The binder covers a stretch of β-sheet on a bacterial cold-shock domain (CSD) protein, along with neighbouring loops and the C-terminal tail. Valines give this surface a nonpolar patch, bordered by glutamate, lysine and arginine side chains.

The target sequence is: MRRGVVKWFDEVKGYGYLESESGEEIFVHFSNIEHDKRFKTLVPGAVVEYEAIIGEMGLKAIYVKELDQSVG

The starting binder, a nanobody, is: EVQLVESGGGLVQPGGSLRLSCAASGRLSSNNRMAWYRQAPGKGRELVAGIFSSGTTNYADSVKGRFTISRDNAKNTLYLQMNSLRPEDTAVYYCAALDLERLFLLSSPVDELFYWGQGTLVTVSS

The predicted pose of the binder on its target:
Amino acid sequence: MRRGVVKWFDEVKGYGYLESESGEEIFVHFSNIEHDKRFKTLVPGAVVEYEAIIGEMGLKAIYVKELDQSVG
Amino acid sequence: EVQLVESGGGLVQPGGSLRLSCAASGRLSSNNRMAWYRQAPGKGRELVAGIFSSGTTNYADSVKGRFTISRDNAKNTLYLQMNSLRPEDTAVYYCAALDLERLFLLSSPVDELFYWGQGTLVTVSS
Repeated sequence: MRRGVVKWFDEVKGYGYLESESGEEIFVHFSNIEHDKRFKTLVPGAVVEYEAIIGEMGLKAIYVKELDQSVG
Repeated sequence: EVQLVESGGGLVQPGGSLRLSCAASGRLSSNNRMAWYRQAPGKGRELVAGIFSSGTTNYADSVKGRFTISRDNAKNTLYLQMNSLRPEDTAVYYCAALDLERLFLLSSPVDELFYWGQGTLVTVSS
């Protein structure tokens, strides 16, 4: 399990990207988001835990979960 | 470590403009995200806009088209240009930073990964 941050997520198309601690981009499809919500989406700037593999088009997440964040 | 100092808040009439600044000092890695949050009286803190050191930006729906986030990486300074201000924009505005290299700290609570400023008050009122 690694930590990353949501770079952007297109809620209509159901995909986006994470940025890793080393600056790598990781593709996220909504089907790989762990959720208890109606729609599987990610909030830009949220910290996530994820697992990724190397796919044909680069790094892709096989598991993503937003971690709870207090704004203070 | 890293210190964040906001400035530029004040009293402005509806429809007016303000520009907020946040100066970062200390050891913030070149791979980071800075953001503006705000907290209105009796409400929780909410994200206003964020920007990665690469330049990628995100905005809350309530401010899109009115606010512009930007940064000067050479000075480690974050800006928020606020136009067409409304009474509902009244809040204390906070600068925040996330050093992405700190994401290796898997045992640390997420809240401890962020640096926060002290806030600057923006009041939009006749």

All structures and outcomes here come from computation, not experiment. Residues are numbered sequentially along each chain, not by an antibody scheme. Every mutation is made in the binder, and each mutant is built on and compared with the best version so far, the working design.

The first mutant has histidine in place of Asn31 in CDR1 and arginine in place of Ser108 in CDR3. Asn31 hydrogen-bonds to the backbone of target Glu21, and Ser108's backbone bonds to target Arg3. The pair makes for a better predicted binder and is kept. His31 bonds to the backbone of target Ser22 and rests against Ser22 and Gly23, while Arg108 retains the backbone bond. The ring may fit this loop better, though either mutation could be responsible.

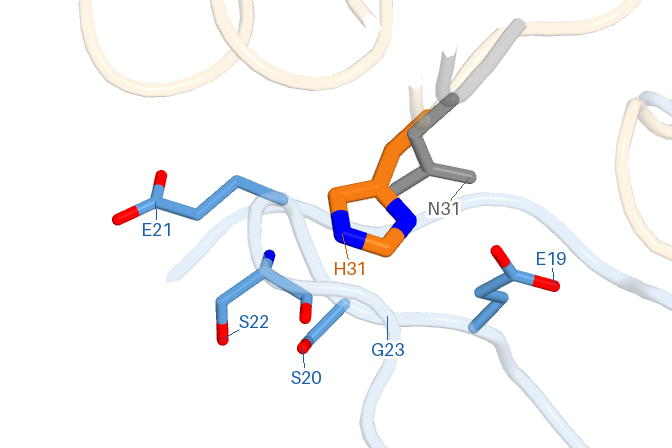
Histidine (orange) in place of Asn31 (gray), beside target Glu21, Ser22 and Gly23 (blue). Here and below, any dashes link polar atoms that lie close in one sampled model; the text counts only contacts that most of the models share.

Next come aspartate in place of Asn32, which has no lasting target contact, and leucine in place of Val110, which sits against target Val47, Leu67 and Gln69. We'd expect binding to be far weaker than the working design's. No reliable pose emerges, so we can only suspect that leucine crowds a recess suited to valine.

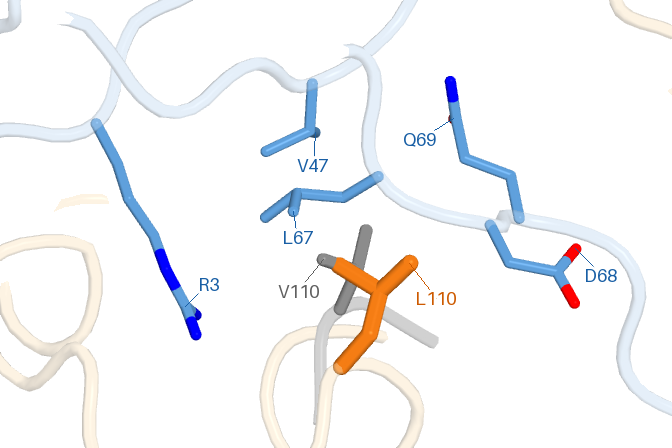
Leucine in place of Val110, near target Val47, Leu67 and Gln69.

Now take leucine in place of Phe52 and tyrosine in place of Phe114. Phe52, in CDR2, lies across target Val5, Lys7 and Glu19; Phe114, in CDR3, meets target Val47. This mutant is predicted to bind much more loosely. Its placement is uncertain, but leucine may be a poor substitute for a flat ring spanning adjacent strands.

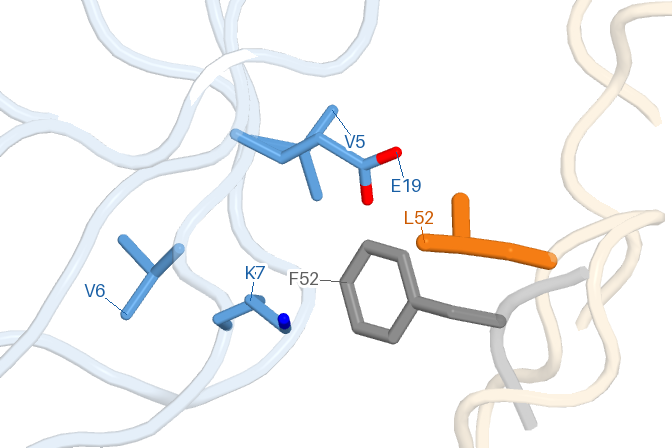
Leucine in place of Phe52, near target Val5, Lys7 and Glu19.

Another mutant carries glutamine in place of Arg33, which leans on target Gly45, and aspartate in place of Leu103, which covers target Arg3, Gly4 and Val47. These make for a far worse predicted binder. The complex is unresolved, though pressing a carboxylate onto a partly nonpolar surface is probably costly.

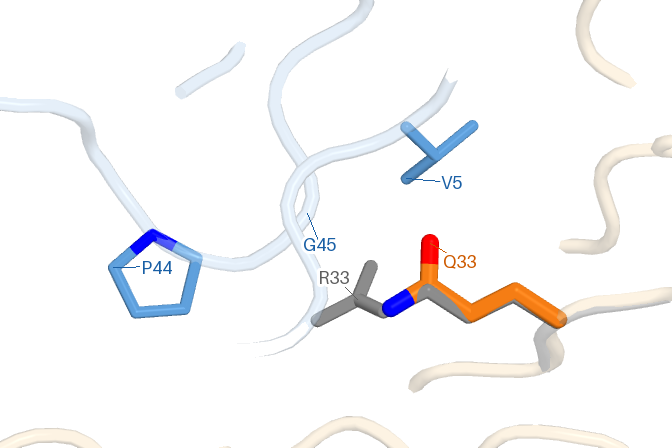
Glutamine in place of Arg33, overlaid on the earlier pose near target Pro44 and Gly45.

Consider threonine in place of Leu103, at that same patch, with glutamate in place of Arg108, whose backbone bonds to target Arg3. We'd expect much weaker binding. There is no dependable pose to inspect, but threonine, like aspartate, offers less nonpolar surface than leucine, which may matter here.

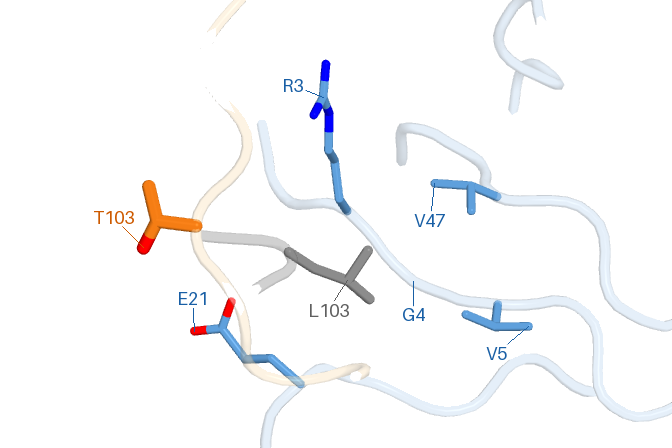
Threonine in place of Leu103, overlaid on the earlier pose near target Arg3, Gly4 and Val47.

The next pair is aspartate in place of Ser54, which grazes target Lys7 and Glu19, and aspartate in place of Glu101, which grazes target Glu21. The mutant is modelled to bind more loosely. Asp54 forms a salt bridge with target Lys7 but also approaches Glu19 and Glu25, while binder His31 trades its bond to target Ser22 for one to Glu19. Repulsion from the acidic neighbours plausibly outweighs the bridge, so judge a new charge by all its surroundings.

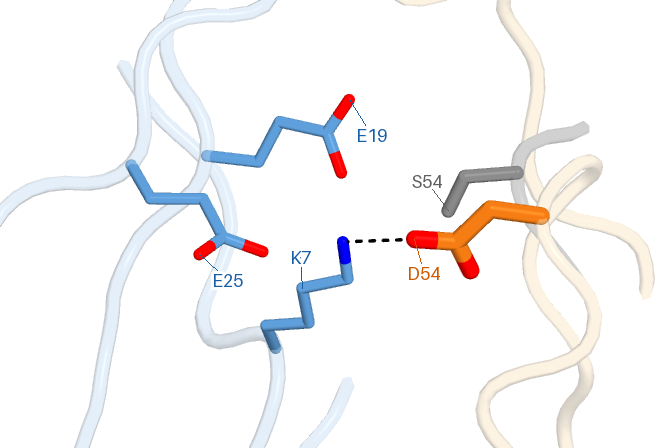
Aspartate in place of Ser54, among target Lys7, Glu19 and Glu25.

In CDR3, try phenylalanine in place of Leu100, which contacts target Val5, Glu19 and Glu21, and lysine in place of Glu101, at the fringe of target Glu21. Together they make for a better predicted binder, which becomes the working design. Phe100 keeps leucine's partners, Lys101 makes no persistent contact, and binder Leu103 picks up target Glu21. A broader ring and less negative charge near the target's glutamates could both contribute.

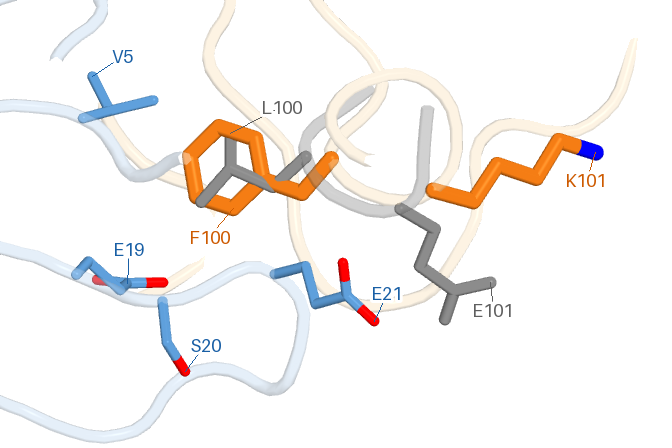
Phenylalanine in place of Leu100 and lysine in place of Glu101, near target Val5, Glu19 and Glu21.

Glutamine in place of Asn58 comes with histidine in place of Phe114. Asn58 bonds to the backbone of target Lys7 and touches Pro44; Phe114 now only brushes target Gln69. We'd expect far weaker binding. No clear pose results, but glutamine's extra methylene might push its amide out of register with the target backbone.

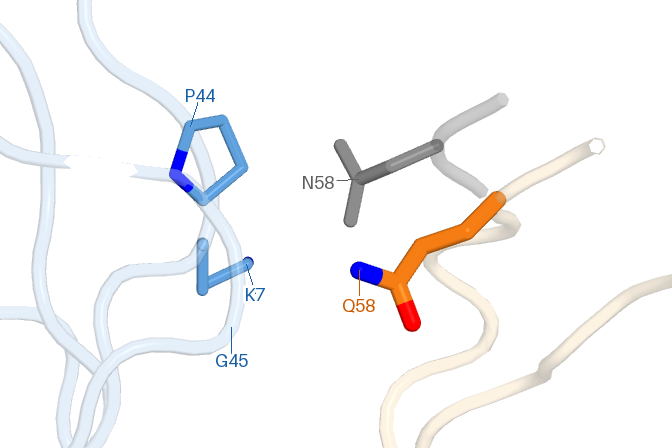
Glutamine in place of Asn58, near target Lys7 and Pro44.

The following mutant has lysine in place of Phe52, over target Val5, Lys7 and Glu19, and glutamine in place of Phe114, beside target Gln69. It is predicted to bind much more loosely. With the geometry unsettled, one guess is that lysine gives up ring packing while bringing a like charge near target Lys7.

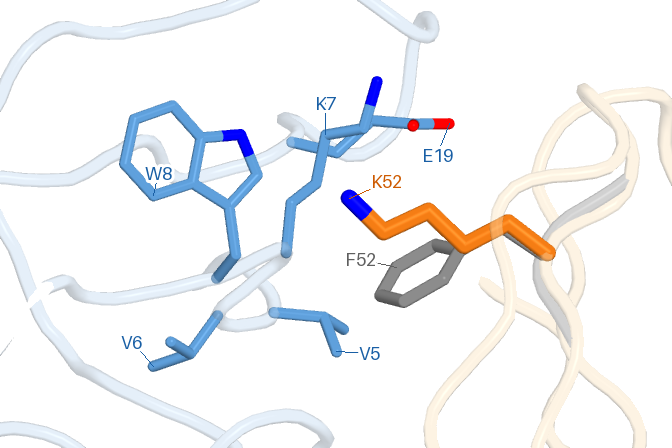
Lysine in place of Phe52, overlaid on the earlier pose near target Val5, Lys7 and Glu19.

Threonine in place of Phe52, over those same strands, is paired with proline in place of Leu113, which skims target Arg3. The result is a far worse predicted binder, with no trustworthy pose. Threonine may be too small to replace the ring, and proline could distort CDR3.

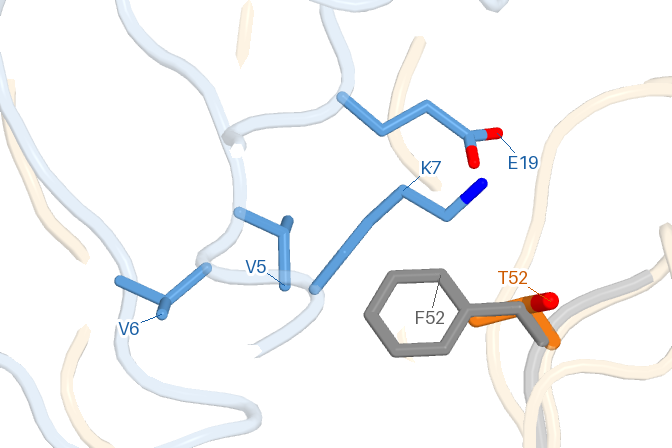
Threonine in place of Phe52, overlaid on the earlier pose near target Val5, Lys7 and Glu19.

Next are glycine in place of Arg33, the partner of target Gly45, and leucine in place of Phe52, which covers target Val5, Lys7 and Glu19. We'd expect binding to be much weaker. The binder cannot be placed reliably, perhaps because both mutations remove packing surface.

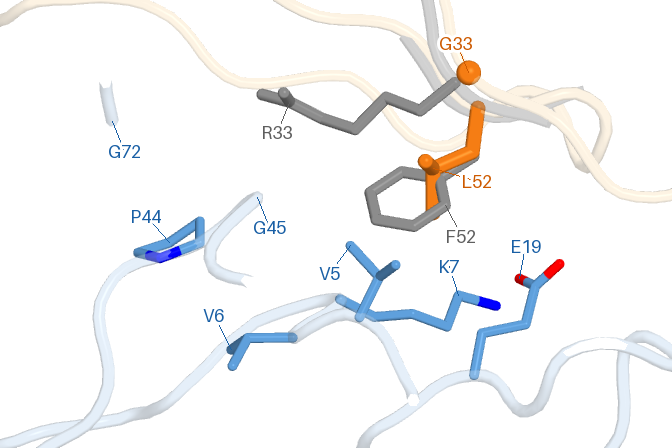
Glycine in place of Arg33 and leucine in place of Phe52, overlaid on the earlier pose near target Val5, Lys7 and Gly45.

Take threonine in place of His31, which holds target Ser22 and Gly23, and tyrosine in place of Leu98, which scarcely reaches target Val5 and Val47. Predicted binding is far looser. No credible pose explains why, although threonine may fall short of the loop or tyrosine may crowd the interface.

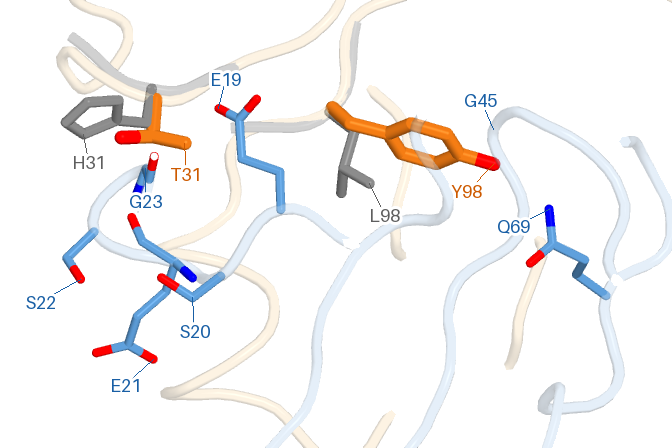
Threonine in place of His31 and tyrosine in place of Leu98, overlaid on the earlier pose with target Ser22, Gly23 and Gly45.

Serine in place of His31, at the same target loop, accompanies proline in place of Leu106, which lies against target Arg3 and bonds to it through its own backbone. This makes for a far worse predicted binder. Ser31 only grazes the loop, Pro106 has no stable contact, and binder Asp111 loses its bond to target Ser70. Serine's short reach and proline's constrained backbone, which lacks an amide hydrogen, may loosen separate anchors.

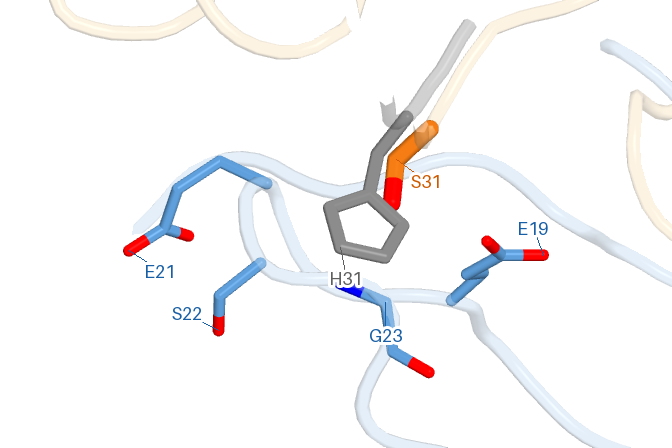
Serine in place of His31, near target Glu21, Ser22 and Gly23.

Now consider leucine in place of Arg33, against target Gly45, and tyrosine in place of Phe52, against target Val5, Lys7 and Glu19. We'd expect much weaker binding. The pose is doubtful, and since tyrosine preserves the ring, its hydroxyl or the loss of arginine could be at fault.

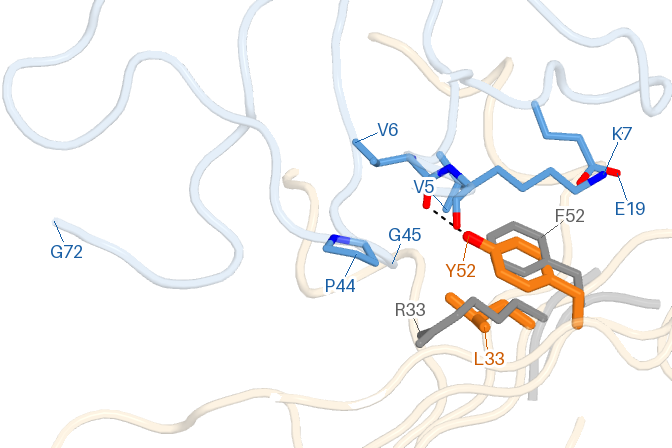
Leucine in place of Arg33 and tyrosine in place of Phe52, near target Val5, Lys7, Glu19 and Gly45.

Another mutant has glycine in place of Ser54, which by now hydrogen-bonds to target Glu19, and arginine in place of Leu106, the partner of target Arg3. It is predicted to bind more tightly, and both mutations are kept. Arg106 bonds to the backbone of target Met1 and lies along Arg3 despite their like charges. Gly54 makes no steady contact, and the backbone bonds from binder positions 105 and 106 to target Arg3 disappear. Arginine's reach or glycine's flexibility may compensate, but the contacts do not fully explain the gain.

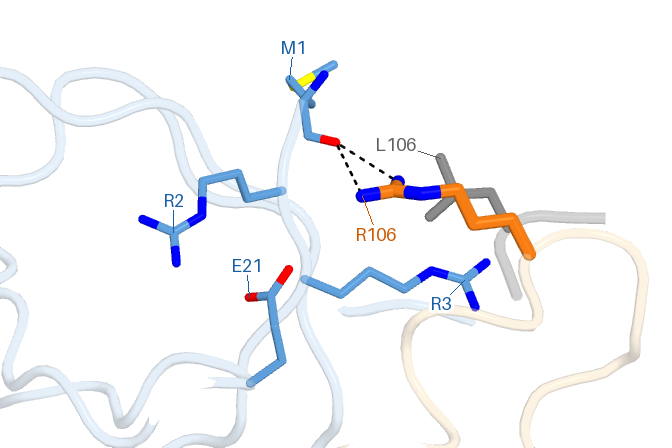
Arginine in place of Leu106, near target Met1, Arg2 and Arg3.

Leucine in place of His31, at target Ser22 and Gly23, is combined with lysine in place of Phe52, at target Val5, Lys7 and Glu19. They make for a far worse predicted binder. No convincing pose forms, possibly because leucine's side chain cannot hydrogen-bond and lysine cannot pack as the ring does.

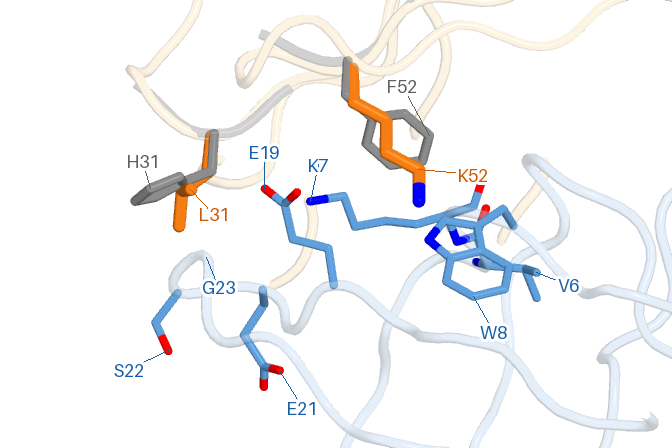
Leucine in place of His31 and lysine in place of Phe52, overlaid on the earlier pose near target Lys7, Glu19 and Ser22.

The best design overall carries His31, Gly54, Phe100, Lys101, Arg106 and Arg108. It has a confidently modelled interface and is predicted to bind far better than the start.

Its sequence is: EVQLVESGGGLVQPGGSLRLSCAASGRLSSHNRMAWYRQAPGKGRELVAGIFSGGTTNYADSVKGRFTISRDNAKNTLYLQMNSLRPEDTAVYYCAALDFKRLFLRSRPVDELFYWGQGTLVTVSS

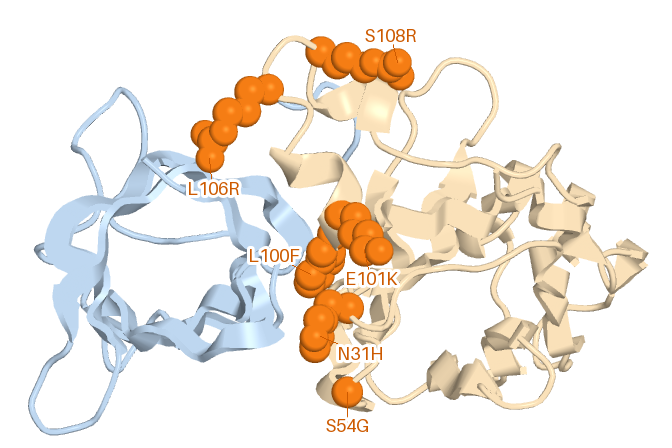
The final complex, with the target pale blue, the binder pale orange and side chains that differ from the start as orange spheres.

Against this target, the predictions favor nonpolar cover for the exposed valines: binder Phe52 and Phe100 over target Val5, and binder Leu103 and Val110 over target Val47. Around that core, they favor side chains that reach the target's backbone: histidine at 31 for Ser22, asparagine at 58 for Lys7 and arginine at 106 for Met1. Binder Arg33 stays against target Gly45, while binder Asp111 and the framework's Tyr37, Arg45 and Trp116, none of them varied, hold the target's tail.

Because mutations come in pairs, single-position preferences remain inferences. Still, every mutant lacking Phe52 or Arg33 fares far worse. The predictions also discourage polar residues at 103, extra bulk at 98 or 110, proline at 106 or 113, and added negative charge. They accept glycine at 54 and basic side chains at 101, 106 and 108, with the nonpolar core left intact.